# Designing a nanobody against a Streptomyces beta-galactosidase domain

Target, the C-terminal domain of Streptomyces beta-galactosidase: EAGVAAGRTAPAGVEVAVRRGADADYVFVIDHTGQGAEVPVAAGSVELLSGKPADGTVTVAPGEVAVVREPRGQ

Starting nanobody, numbered sequentially rather than by an antibody scheme: QVQLQESGGGLVQAGGSLRLSCKASGIVSSISLMTWYRQAPGKERELVALITRGGTANTVDSVKGRFTISRDNVQNTVYLEMNNLKPEDTAVYYCNADGYALLVQYWGQGTQVTVSS

Here is the predicted structure of the unmutated complex.
């Protein structure tokens, strides 16, 4: 399958990794472009490093990292 | 293939400090992200800190100001410096490496940290 483990396609210069937890997925996003990035995430998600909601998308500042906890509806 | 070896865990009094190490070996050039997780008994594994190849480092709010993650790119080692430890920090701490291809994760065996009151 061409997609990554969670089926997400990484934009050029943006790394996206998804790691499964017991009741949530953890989406790691790394911007290598220097321009910032927006990556789709599930409704109800939270960006863990800032504590801010990431409902529908997460925005990553230029050259920065985000980690998003996506609940799986338990 | 990448192998991860954690060390530095142990028993410490509340208020004390420990430094955990995670040494990566094997095809380390494929690693783009190193992460520390912890799991207390009966709890889900939770993210603690991460660091990218380029040195961007972050910690979660619950340990911010007390834990610092750093790396030595020559030794391919990531450190978690834990200060002002509290009993709620008691857990098995796991090192994780994520490859650039995003399809392969590597885990260490875990190292126990126990903080007594």
């Amino acid at each position: 399958e061409a997609g990554v483990a969670a089926g997400r396609t990484a934009p050029a210069g943006v790394e996206v990794a998804v790691r499964r937890g017991a009741d949530a997925d953890y989406v790691f996003v790394i911007d290598h472009t220097g321009q910032g990035a927006e990556v789709p995430v599930a409704a109800g998600s939270v960006e863990l490093l800032s504590g801010k909601p990431a409902d529908g998308t997460v925005t990553v500042a230029p050259g920065e990292v985000a980690v998003v906890r996506e609940p799986r509806g338990q | 293939q990448v192998q991860l070896q954690e060390s530095g865990g142990g028993l410490v009094q509340a208020g004390g400090s420990l430094r955990l190490s995670c040494k990566a070996s094997g095809i380390v050039s494929s690693i783009s992200l190193m992460t520390w997780y912890r799991q207390a008994p009966g709890k889900e594994r939770e993210l603690v800190a991460l660091i990218t190849r380029g040195g961007t480092a972050n910690t979660v709010d619950s340990v911010k100001g007390r834990f610092t993650i750093s790396r030595d790119n020559v030794q391919n080692t990531v450190y978690l410096e834990m200060n002002n430890l509290k009993p709620e920090d008691t857990a098995v701490y796991y090192c994780n490496a994520d490859g650039y291809a995003l399809l392969v994760q590597y885990w260490g065996q875990g190292t126990q940290v126990t903080v007594s009151s």

Every structure and binding outcome here is a computed prediction, and none comes from an assay.

## CDR3, CDR1 and the target's strands

What does Y100→F, in the binder's CDR3, do?

Result: The mutant scores above the starting design and becomes the reference, the design that later edits build on. Y100 rests against target E15, whereas F100 also reaches target A17, F28 and I30. Losing the hydroxyl probably suits this nonpolar patch. The pose shifts, bringing binder T56 to target G63 and E64 and taking binder Q105 off target R19.

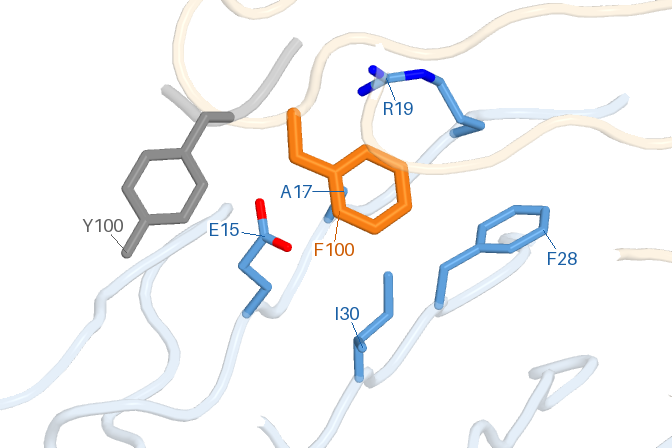
Y100→F beside target E15, A17, R19, F28 and I30, with the old side chain gray, the new one orange and target residues blue. These views use one predicted model apiece and draw its polar contacts as dashes; the text counts only contacts that most of the models share.

How does L33→F in CDR1 fare with L103→I in CDR3?

Result: The calculation disfavors the pair. F33 adds target I30 and V65 to leucine's contact with F28, while I103 loses a faint touch on target R19. The pose shifts and binder F100 leaves target E15 and A17, perhaps displaced by the added bulk.

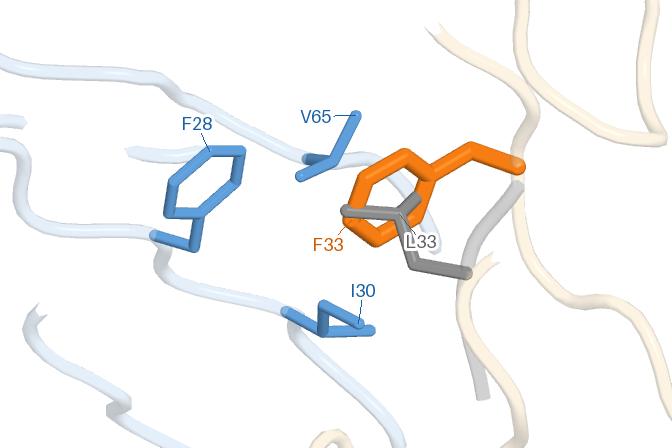
L33→F with target F28, I30 and V65.

## CDR2 and the target's loops

What follows from T59→K in CDR2 together with F100→Q?

Result: This mutant scores below the reference. It has no reliable modelled pose, so its contacts are unknown. T59 only grazes target L49, so replacing the well-packed F100 with a polar amide is a plausible cause, though neither edit is isolated.

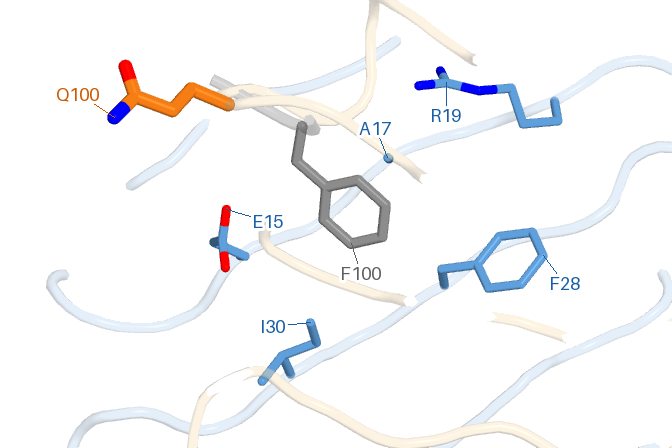
F100→Q, laid onto the reference's pose, with target E15, A17, R19, F28 and I30.

And T59→Y on its own?

Result: It is expected to hurt. Again the complex cannot be modelled with confidence. Position 59 evidently matters more than its light contact with target L49 suggests, which also leaves T59→K a suspect in the previous mutant.

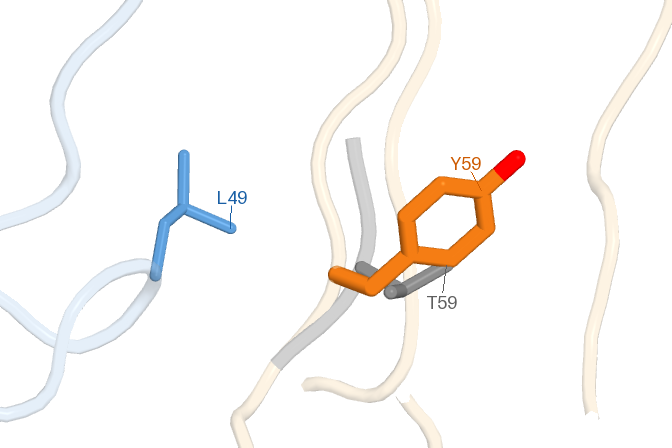
T59→Y, laid onto the reference's pose, with target L49.

What about T56→I and N58→K, both in CDR2?

Result: The mutant scores about level with the reference and is not kept. I56 stays against target E64 but lacks threonine's hydrogen bond to the target's G63 backbone. K58 keeps target L49, adds V65 and forms a salt bridge with E64. Gains and losses may cancel, or each may be small.

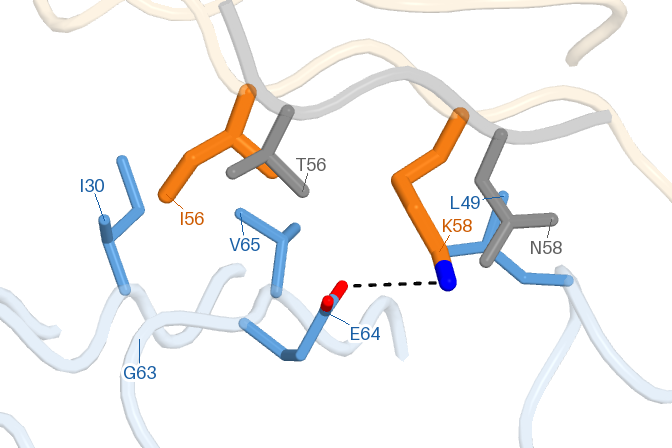
T56→I and N58→K with target I30, L49, G63, E64 and V65.

## Around target R19 and F28

What happens when D98→E lengthens an acidic side chain in CDR3?

Result: The edit is disfavored. D98 forms a salt bridge with target R19, while the mutant yields no dependable pose. Glutamate keeps the charge, so its extra methylene may place that charge poorly.

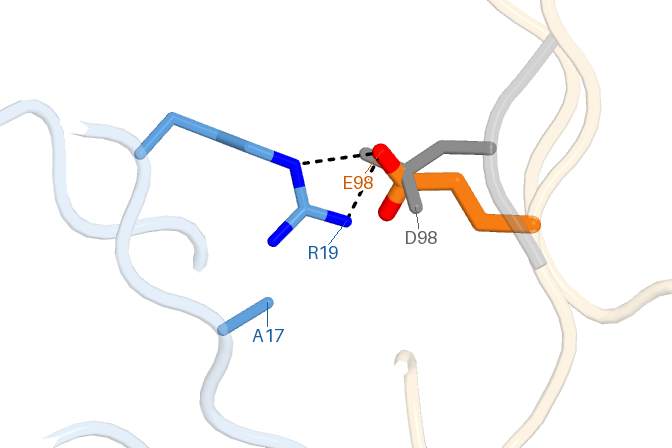
D98→E with target A17 and R19.

How does L33→I compare?

Result: It is expected to help, and the mutant becomes the reference. L33 sits against target F28, whereas I33 only brushes F28 and V65. These lighter contacts do not explain the gain. Branching nearer the backbone may suit the binder's local shape.

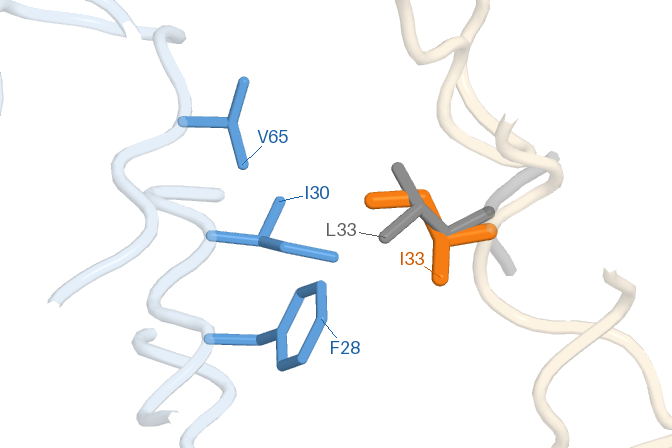
L33→I with target F28, I30 and V65.

What does D98→M do?

Result: The mutant scores below the reference. Methionine trades the salt bridge with target R19 for packing against R19 and F28, and the pose shifts. With glycine beside it at binder position 99, that packing apparently does not repay the loss.

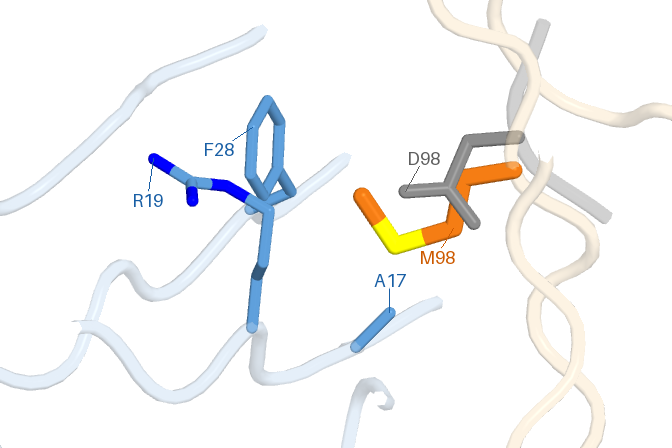
D98→M with target A17, R19 and F28.

And Q105→D, toward the end of CDR3?

Result: The calculation disfavors it. Q105 lies against target R19 in the reference, and D105 does too, forming no salt bridge despite its charge. Binder F100 gains a backbone hydrogen bond to target E15 but leaves F28, possibly a poor exchange.

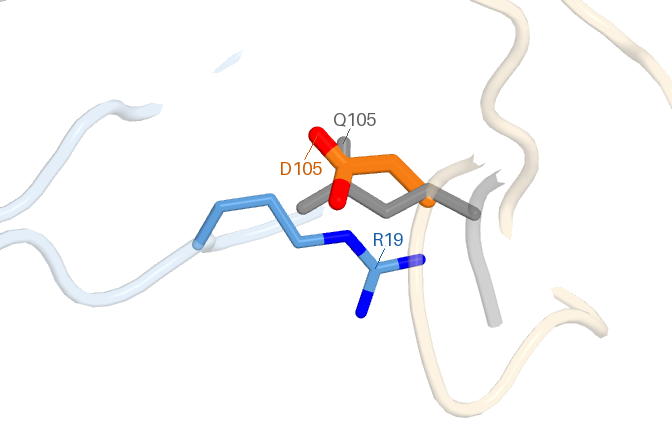
Q105→D with target R19.

## CDR3 and CDR2 across the site

What comes of T56→N, F100→L and A101→R together?

Result: They are expected to hurt. N56 keeps the hydrogen bond to target G63 and adds one to E64. In CDR3, where alanine had no stable contact, R101 meets target E15 and hydrogen-bonds to the V16 backbone. L100, however, holds only target A17 and F28, giving up E15 and I30. The new polar bonds may not make up for the missing ring.

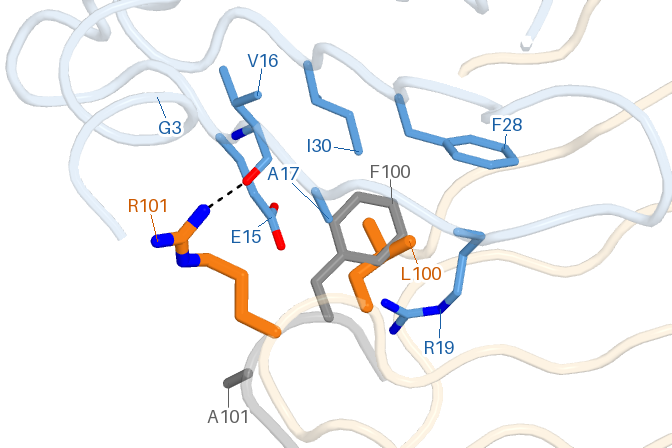
F100→L and A101→R with target G3, E15, V16, A17, R19, F28 and I30.

How about T56→Y, T59→F and A101→R?

Result: This combination scores below the reference. Y56 covers target E64 and V65 but drops the bond to G63, while F59 and R101 merely skim target L49 and E15, respectively. Binder I33 gains target I30 as binder T52 loses it. Framework V60 loses its contact with target L49, and D61 its backbone hydrogen bond to the same residue, which may be the main cost.

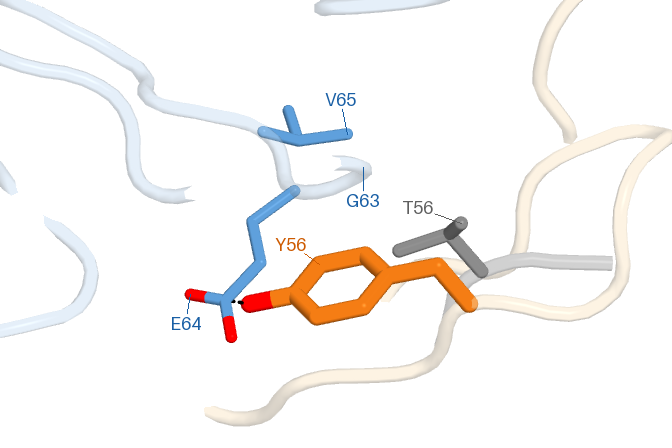
T56→Y with target G63, E64 and V65.

What do the neighboring CDR3 edits G99→R and F100→I do?

Result: The pair is disfavored. G99 grazes target R19, but R99 finds no lasting partner. I100 keeps target E15, A17 and I30 and loses F28. Either the lost aromatic contact or a positive charge near R19 could be responsible.

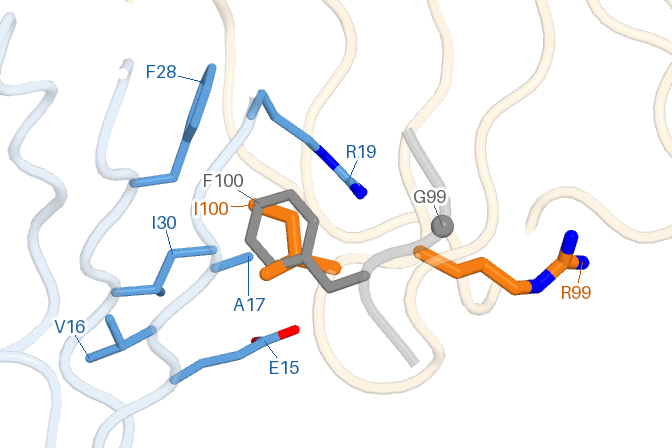
F100→I and G99→R with target E15, V16, A17, R19, F28 and I30.

What if D98→M is combined with G99→I?

Result: The calculation favors this mutant, which becomes the reference. M98 gives up the salt bridge and lies against target F28, as binder I33 now does too. Framework Y37 packs and hydrogen-bonds with target R19, while binder S32 loses a hydrogen bond to target E15. Since D98→M alone was disfavored, G99→I makes the difference in this pairing. I99 has no persistent target contact, so it may act by restraining the loop.

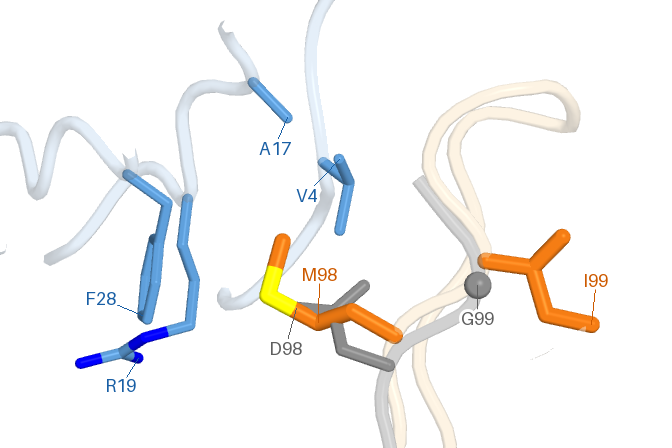
D98→M and G99→I with target V4, A17, R19 and F28.

How does L50→I in CDR2 fare alongside F100→L?

Result: The mutant scores far below the reference. I50 retains target L49 and V65 and adds F28, and binder I33 picks up target I30. L100 loses target V16 and F28, both reached by the reference's F100. Leucine probably covers the strands less well, although L50→I may share the blame.

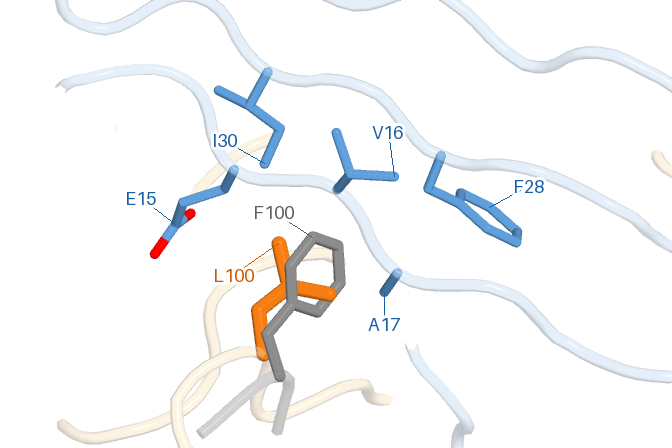
F100→L with target E15, V16, A17, F28 and I30.

What does N58→K do by itself?

Result: The calculation is essentially indifferent, and the reference stays. K58 keeps asparagine's contact with target L49 and again bridges to E64, while binder D61 gains target S50. An exposed salt bridge may earn little more than it costs in displaced water.

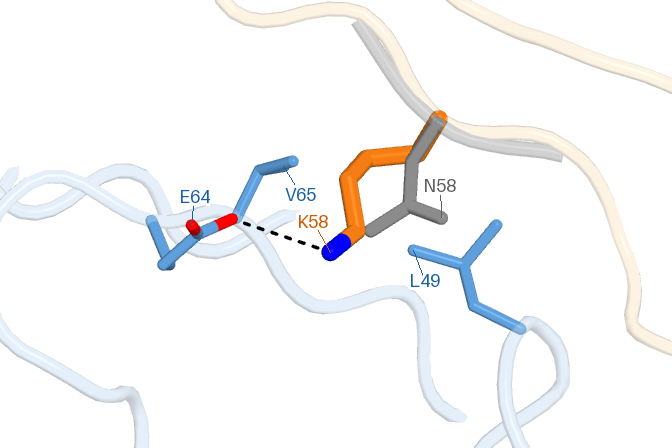
N58→K with target L49, E64 and V65.

And F100→L with Q105→D?

Result: These edits are expected to hurt badly. No trustworthy pose emerges. They replace both the ring spanning the target's strands and the glutamine against target R19, and each has already appeared in a disfavored mutant, so both may contribute.

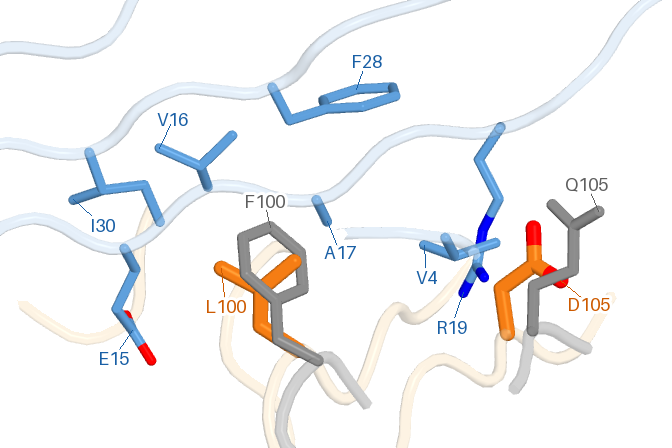
F100→L and Q105→D with target V4, E15, V16, A17, R19, F28 and I30.

What do S32→T in CDR1, T56→V in CDR2 and L103→N in CDR3 do together?

Result: The mutant scores above the reference and replaces it. T32, like serine, lightly touches target E15 and I30. V56 exchanges the bond to target G63 for nonpolar contact with V65, keeping E64. N103 brushes target A2, G3 and V18 instead of V4. Binder I33 loosens from target F28, and binder Y37 loses its hydrogen bond to target R19. The contacts offer no clear explanation, and no single edit can take the credit.

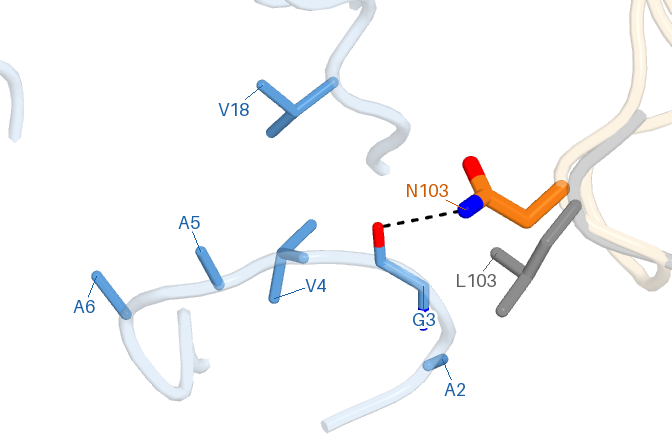
L103→N with target A2, G3, V4, A5, A6 and V18.

## The whole interface

The best design carries S32→T, L33→I, T56→V, D98→M, G99→I, Y100→F and L103→N. It scores far above the start, with a confidently predicted interface.

Its sequence: QVQLQESGGGLVQAGGSLRLSCKASGIVSSITIMTWYRQAPGKERELVALITRGGVANTVDSVKGRFTISRDNVQNTVYLEMNNLKPEDTAVYYCNAMIFALNVQYWGQGTQVTVSS

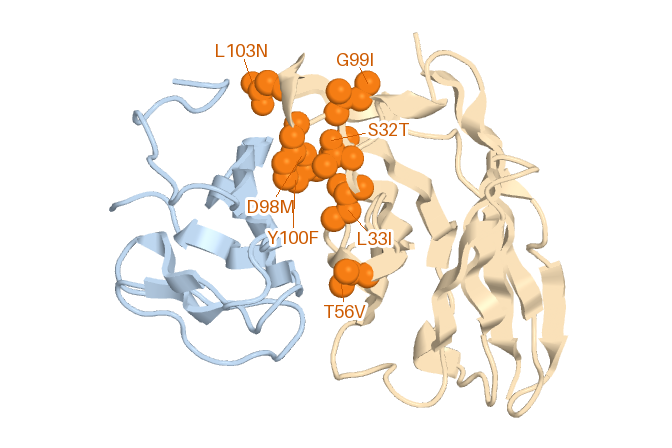
The final complex, with the target pale blue, the binder pale orange and side chains that differ from the start as orange spheres.

The predictions favor nonpolar coverage of the target's strands. Binder position 100 is best served by phenylalanine, spanning target E15, V16, A17, F28 and I30. Tyrosine scores lower, as does every combination containing leucine, isoleucine or glutamine there. Methionine at 98, against target F28, is favored with I99 but not with glycine. Isoleucine is preferred to leucine at 33, and glutamine to aspartate at 105, beside target R19.

Target L49 anchors the other side, meeting binder L47, L50, N58 and V60 and the backbone of D61. Compact binder residues complete the surface, with T52 against target I30 and V56 against target E64 and V65.

The calculation argues against bulky replacements for binder T59, against glutamate at 98, and against counting on added charges. Even a modelled salt bridge to target E64 brings no clear predicted gain.